The target is a BON domain-containing protein from an unclassified Nakamurella.

Target sequence: MREIVKRADDRLADTVLAALKAEPSLAGDQTFVTVDGGAATLYGRVHSEAEADLAERVALATPGIVAVAQAMFVSRRVRGTDSDIARTAAQGLLRATDVPEGISATVRHHVLTLTGVVDSQFQRAAACRAVRDIEEAQIIVNAITVRSERALSVRQAV

Starting binder sequence: SKIRLNLQPLQPLFDDIDPENPTDEQIEKKLRKAEKKIKKSLKKAGMSPKSVKKAGKFGRKSLKHGYLSYIAGFLEEKVKKAIN

Co-folded model of the target and the binder:
């Protein structure tokens, strides 16, 4: 009886881990999974709260999992660098429900530029909203195009 | 419905432990505090006392795994730098 439960838990852990490894946003992160009686523990090191939230959602979506404890630690970063701003923006885009896949955020000299192609102005505006509260980004350039649009949109906040 | 414990907000409890020299006493003190916080939150959510106790133990064990894994990674990086 114990051996059968242990094998089922091991298969569940493998399934969750495979699903986590399939997420591009978690590439380069250190993620581990254990399962005991259908209760999953997620641990390791990620670079953002958005990555940890995604990992939790993936585990919760796995059939046979009845509980998830998200125990990941976020690696601390020097705040205010262009890389930190870009990572924060990627977190915001990932967590936003109205923002489609395929949008990139790049930062140079504290200027945040959004790029990609979306299907509507609503989606384009949603992407900008997902990153507008980043205090370290002095200027946000919304360079996302809508499939029927040809010109870039430029926005400055100083 | 599925039980979810987001233990990430408890991460700051460990911020005053030196990761190069953590003691079992320091870690267990933080885990006891974390378990109390977990149980309090679950009670406010209306869970039964038996379920709160079980989920609190699960959360504490999970948080311990998370912190020990973090420490192991930190020490591994320090050793790599010292070898250079």
């Amino acid at each position: 009886m114990r051996e059968i439960v242990k094998r089922a838990d091991d298969r569940l852990a493998d399934t969750v881990l495979a699903a986590l490894k399939a997420e591009p946003s978690l590439a380069g992160d250190q993620t581990f999974v254990t399962v005991d009686g259908g209760a999953a523990t997620l641990y390791g090191r990620v670079h953002s709260e958005a990555e940890a939230d995604l990992a939790e959602r993936v585990a919760l979506a796995t059939p046979g999992i009845v509980a998830v404890a998200q125990a990941m630690f976020v690696s601390r970063r020097v705040r205010g660098t262009d890389s930190d701003i870009a990572r924060t923006a990627a977190q915001g885009l990932l967590r936003a429900t109205d923002v489609p896949e395929g949008i990139s955020a790049t930062v140079r000299h504290h200027v945040l530029t959004l790029t990609g192609v979306v299907d509507s102005q609503f989606q384009r505006a949603a992407a900008c909203r997902a990153v507008r509260d980043i205090e370290e980004a002095q200027i946000i350039v919304n360079a996302i195009t809508v499939r029927s649009e040809r010109a870039l949109s430029v926005r400055q906040a100083v | 419905s599925k039980i979810r414990l987001n233990l990430q907000p408890l991460q700051p409890l460990f911020d005053d432990i030196d990761p190069e020299n953590p003691t079992d006493e320091q870690i267990e003190k933080k885990l006891r505090k974390a378990e109390k916080k977990i149980k309090k939150s679950l009670k406010k959510a209306g869970m039964s006392p038996k379920s709160v106790k079980k989920a609190g133990k699960f959360g504490r064990k999970s948080l311990k795994h998370g912190y020990l894994s973090y420490i192991a990674g930190f020490l591994e990086e320090k050793v790599k730098k010292a070898i250079n």

All structures and binding outcomes here are computed predictions, and none has been measured.

What happens when the binder's third helix takes the mutation F58N?

Result: a large predicted loss. In the parent, the best design so far, F58 rests against the target's A39, A40, A67, V68 and A69. These small nonpolar strand residues suit a broad aromatic ring, and a short, polar asparagine probably cannot cover them. The variant has no reliable bound pose, and the parent stays.

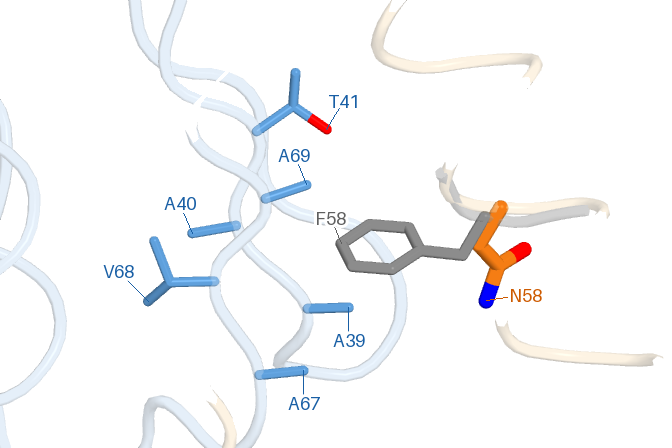
F58N on the parent's pose near target A39, A40 and A67 to A69, with the old side chain gray, the new one orange and target residues blue. Dashes in these pictures mark polar contacts in a single prediction; only those that persist from model to model count as bonds in the text.

How does the binder fare with Q8A in its first helix together with F58K?

Result: computed binding goes down sharply. Alanine cannot make the hydrogen bond that binder Q8 forms with target Q70, and lysine brings a charge to the nonpolar patch under F58. The complex cannot be modelled with confidence. Either mutation could be responsible, though the previous round makes losing the ring a sufficient suspect.

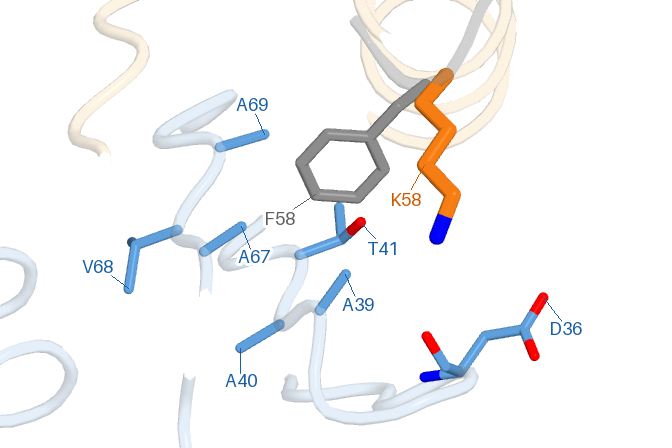
F58K on the parent's pose, with target D36, A39 to T41 and A67 to A69.

What does H65Y do, further along the third helix?

Result: it is expected to help. Binder H65 touches only Y43 on the target, while tyrosine keeps that contact and also reaches T34 and T41. The larger ring seems to cover more of the exposed face of these strands. H65Y becomes part of the parent.

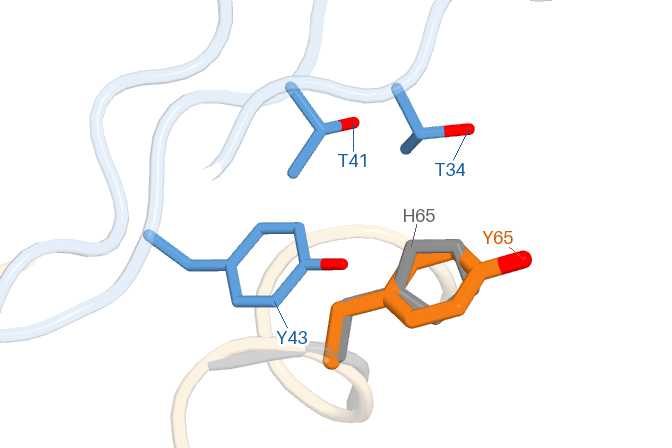
H65Y with target T34, T41 and Y43, the old binder laid onto the new pose.

And if that tyrosine loses its hydroxyl, in Y65F?

Result: predicted binding is essentially unchanged. Phenylalanine lies against the same target residues, T34, T41 and Y43, which suggests that the six-membered ring does the work and the hydroxyl adds little. The parent keeps Y65.

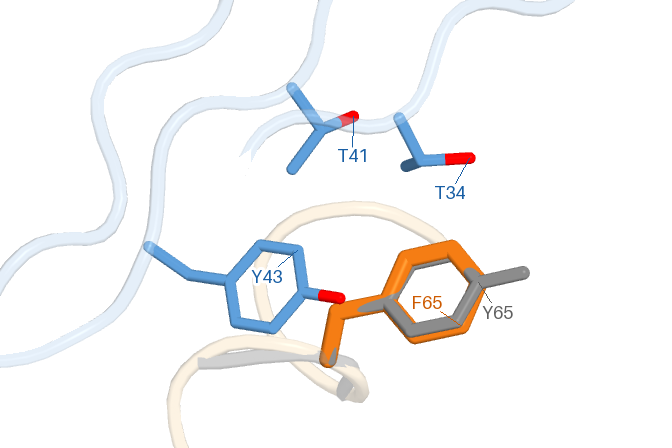
Y65F beside target T34, T41 and Y43.

What comes of pairing I3V, in the binder's strand, with S62D in the third helix?

Result: the pair is expected to hurt badly. In the parent, I3 makes backbone hydrogen bonds with target V66 and V68 and leans on A67, while S62 hydrogen-bonds to target T41. Valine can in principle keep the backbone bonds, whereas aspartate may put a charge where it is hard to solvate. With no dependable pose, this round cannot separate the two.

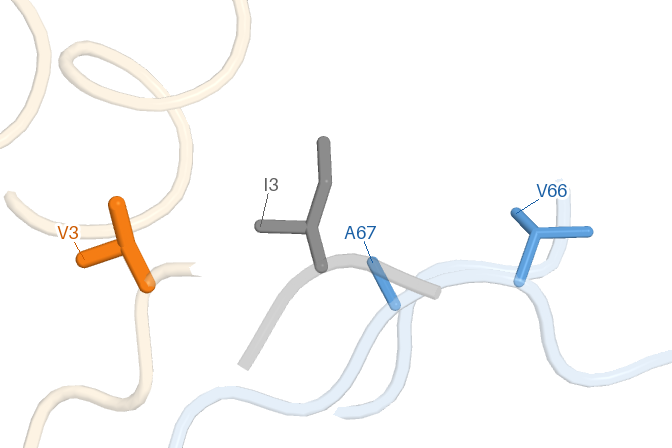
I3V on the parent's pose, next to target V66 and A67.

How about L5T in the strand, combined with F58Q?

Result: the predicted loss is large. The parent's L5 pairs its backbone with target V68 and Q70 and sets its side chain on A69, which binder F58 also touches. Both mutations make the cover over this spot smaller and more polar, a plausible reason that no convincing pose emerges. Their separate shares are unknown.

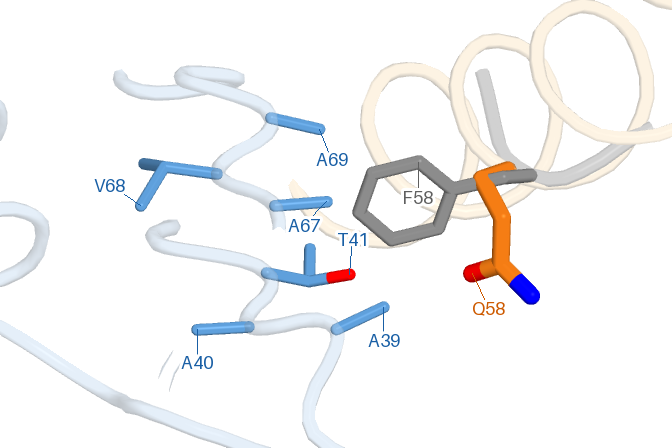
F58Q on the parent's pose, among target A39 to T41 and A67 to A69.

What is the effect of E20Y, in a binder loop?

Result: computed binding holds about level. E20 has no consistent contact with the target, while tyrosine reaches target R108, away from the main site. Binder K2 also gains a hydrogen bond to the backbone of target T62, and binder L7 touches target Q70. These additions apparently count for little, and the mutation is not kept.

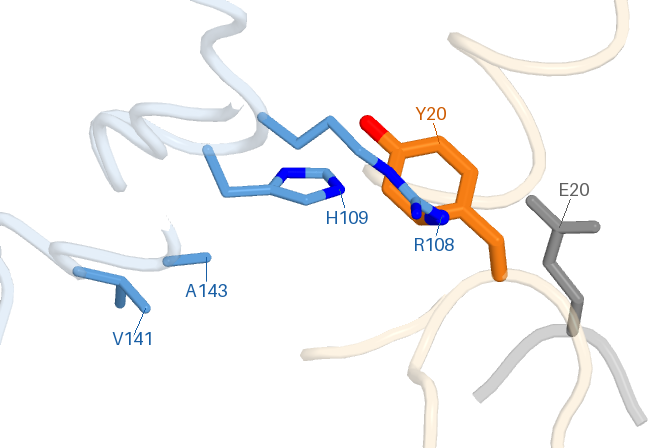
E20Y with target R108, H109, V141 and A143.

What do two leucines do, Q11L in the first helix and K81L in the fourth?

Result: no real change is predicted. Binder L11 still lies against target F73 but lacks glutamine's hydrogen bond to the backbone of M72. Position 81 stays clear of the target with either residue. Elsewhere, binder Q8 meets target M72 and binder S69 bonds to the backbone of target G44, perhaps offsetting the missing bond. The parent stands.

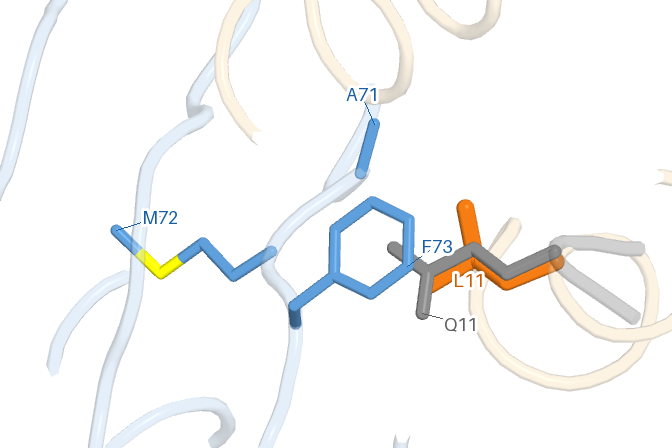
Q11L beside target A71, M72 and F73.

What about S62A on its own?

Result: computed binding goes down. Alanine still touches target T41 but has no hydroxyl to bond with it, and binder Y65 loses contact with target T34. New contacts from binder K2, L7 and Y67 do not make up the difference. Serine probably suits this spot because it is both small and able to hydrogen-bond, so S62 stays.

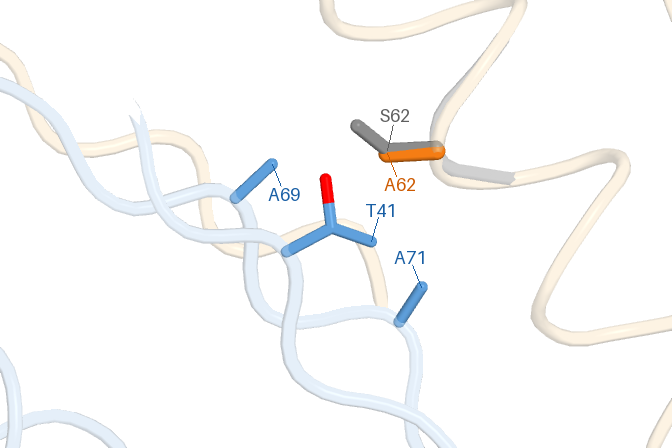
S62A with target T41, A69 and A71, the old binder laid onto the new pose.

Back in the loop, how does E20I fare?

Result: the prediction is about even with the parent. Isoleucine reaches target H109, where glutamate had no lasting partner. The pose shifts, bringing binder P19 against target V111 and I139, and binder S69 bonds to the backbone of target G44. As with tyrosine, extra contact from this loop brings no evident benefit, and E20 remains.

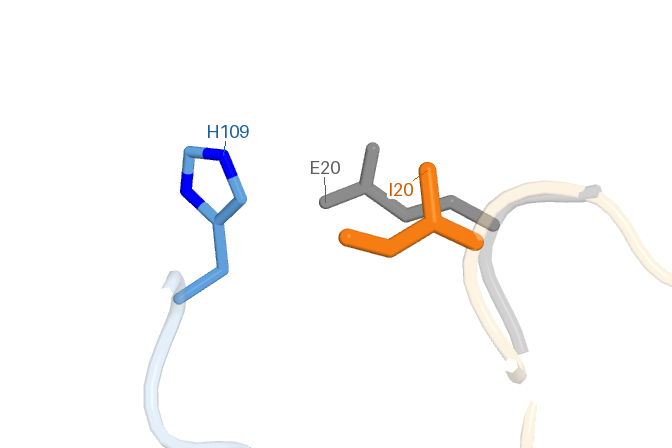
E20I near target H109, the old binder laid onto the new pose.

What follows from L5W in the binder's strand?

Result: it is expected to hurt a great deal. Tryptophan keeps leucine's backbone bonds to target V68 and Q70 and its contact with A69. However, the pose moves, and binder F58 comes away from target A40, A67 and V68, despite new contacts from binder K2 and Y67. The likely lesson is that a bulky residue can keep its own contacts while dislodging an important neighbor.

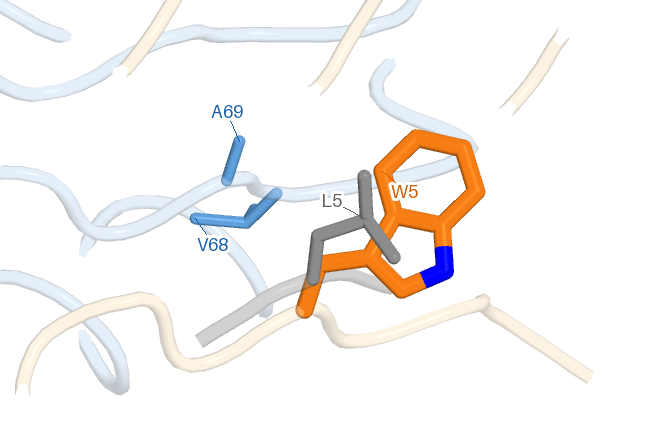
L5W with target V68 and A69, the old binder laid onto the new pose.

What if I3V is paired with the loop mutation T23D?

Result: computed binding hardly moves, and the parent is retained. Binder V3 keeps the backbone bonds to target V66 and V68 and the contact with A67. Position 23 engages the target neither before nor after, and binder Y65 slips off target T34. Since valine is tolerated here, S62D becomes the likelier cause of the earlier loss with I3V.

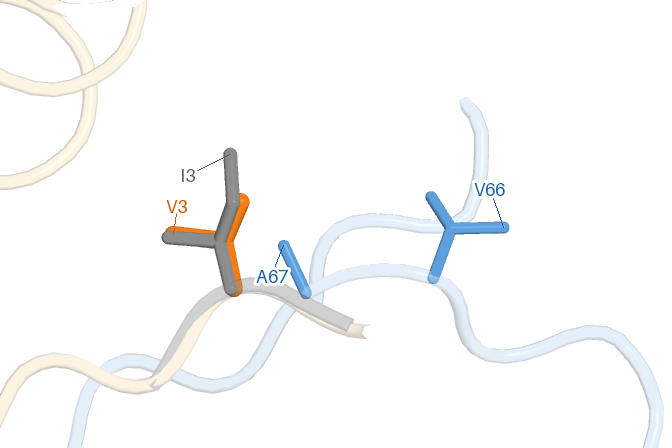
I3V with target V66 and A67, the old binder laid onto the new pose.

How does the design respond to S62Y along with E77L in the fourth helix?

Result: a steep predicted loss, with no trustworthy pose. Binder E77 has no regular target partner in the parent, whereas S62 sits directly against target T41. Tyrosine may simply be too big for that space, which fits a preference for serine, although an effect of E77L cannot be excluded.

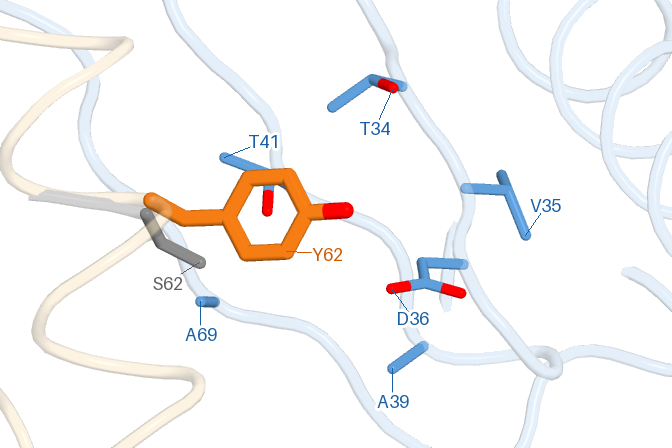
S62Y on the parent's pose, with target T34 to D36, A39, T41 and A69.

What does L7I do, just past the binder's strand?

Result: computed binding falls a long way. Isoleucine keeps the backbone hydrogen bond to target Q70 and the contact with A71, and binder K2 even gains a bond to the backbone of target T62. The contacts do not explain the loss. Branching closer to the backbone might strain this loop, but that is conjecture. L7 stays.

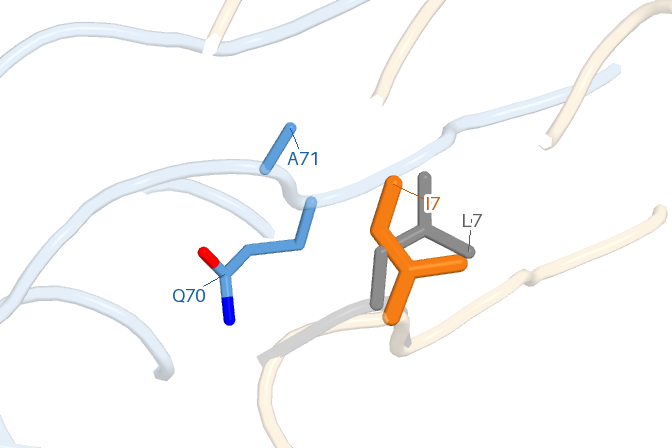
L7I with target Q70 and A71, the old binder laid onto the new pose.

What happens with two loop mutations, E20D and L75D?

Result: a large predicted gain, and both are kept. Binder position 20 still has no stable target contact, and D75 only grazes target F32, where L75 had no steady partner. The main changes are nearby: binder S69 now meets target F32 and bonds to the backbone of G44, and binder F74 reaches target Q30, while binder Y65 leaves target T41. Aspartate at 75 may reshape its loop so that these neighbors sit better, but neither mutation is tested alone, so the credit belongs to the pair.

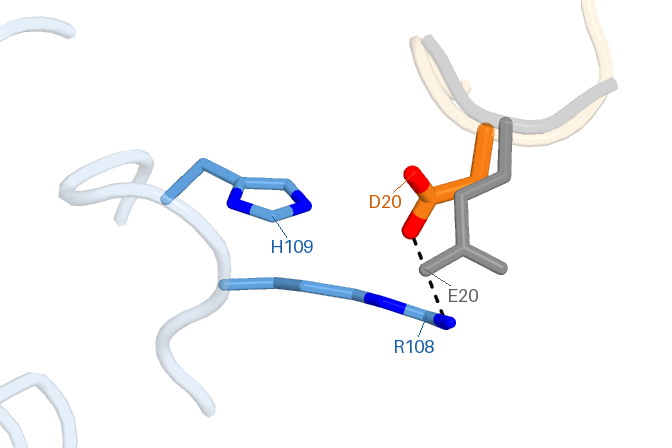
E20D with target R108 and H109, the old binder laid onto the new pose.

The best design overall carries E20D, H65Y and L75D. Its predicted interface is confident, and its computed binding is far above that of the start.

Final binder sequence: SKIRLNLQPLQPLFDDIDPDNPTDEQIEKKLRKAEKKIKKSLKKAGMSPKSVKKAGKFGRKSLKYGYLSYIAGFDEEKVKKAIN

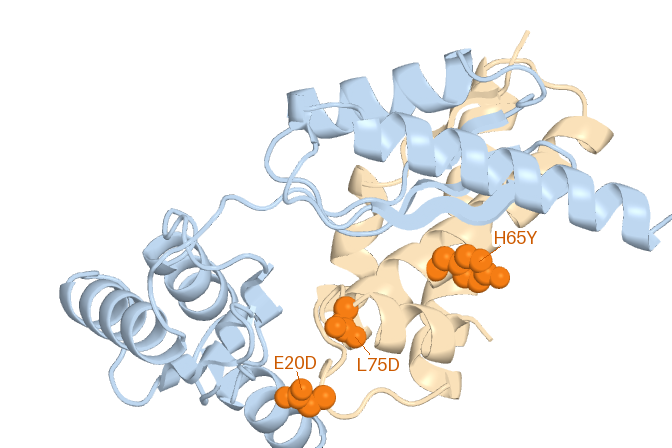
The whole final complex, with the target pale blue, the binder pale orange and the side chains that differ from the start as orange spheres.

So what does this target want? The predictions favor a binder strand that pairs with the backbone of target V66, V68 and Q70, with isoleucine or valine at binder position 3 and leucine at 5 and 7. They favor phenylalanine at 58 over the target's alanine-rich patch, a small hydrogen-bonding serine at 62 against target T41, and tyrosine or phenylalanine at 65 over target T34 and Y43.

Around this core, the final model has salt bridges from binder R4 and K61 to target E56 and D36, though these are untested by mutation. The aspartates at 20 and 75 are favored as a pair, with binder S69, F74, V79 and I83 lying along the target surface around F32, Y43 and G44.

The predictions argue against polar or charged residues at binder position 58, tryptophan at 5, isoleucine at 7, and removing the hydroxyl or, less certainly, adding charge or bulk at 62. Nonpolar contacts from position 20 offer no predicted advantage.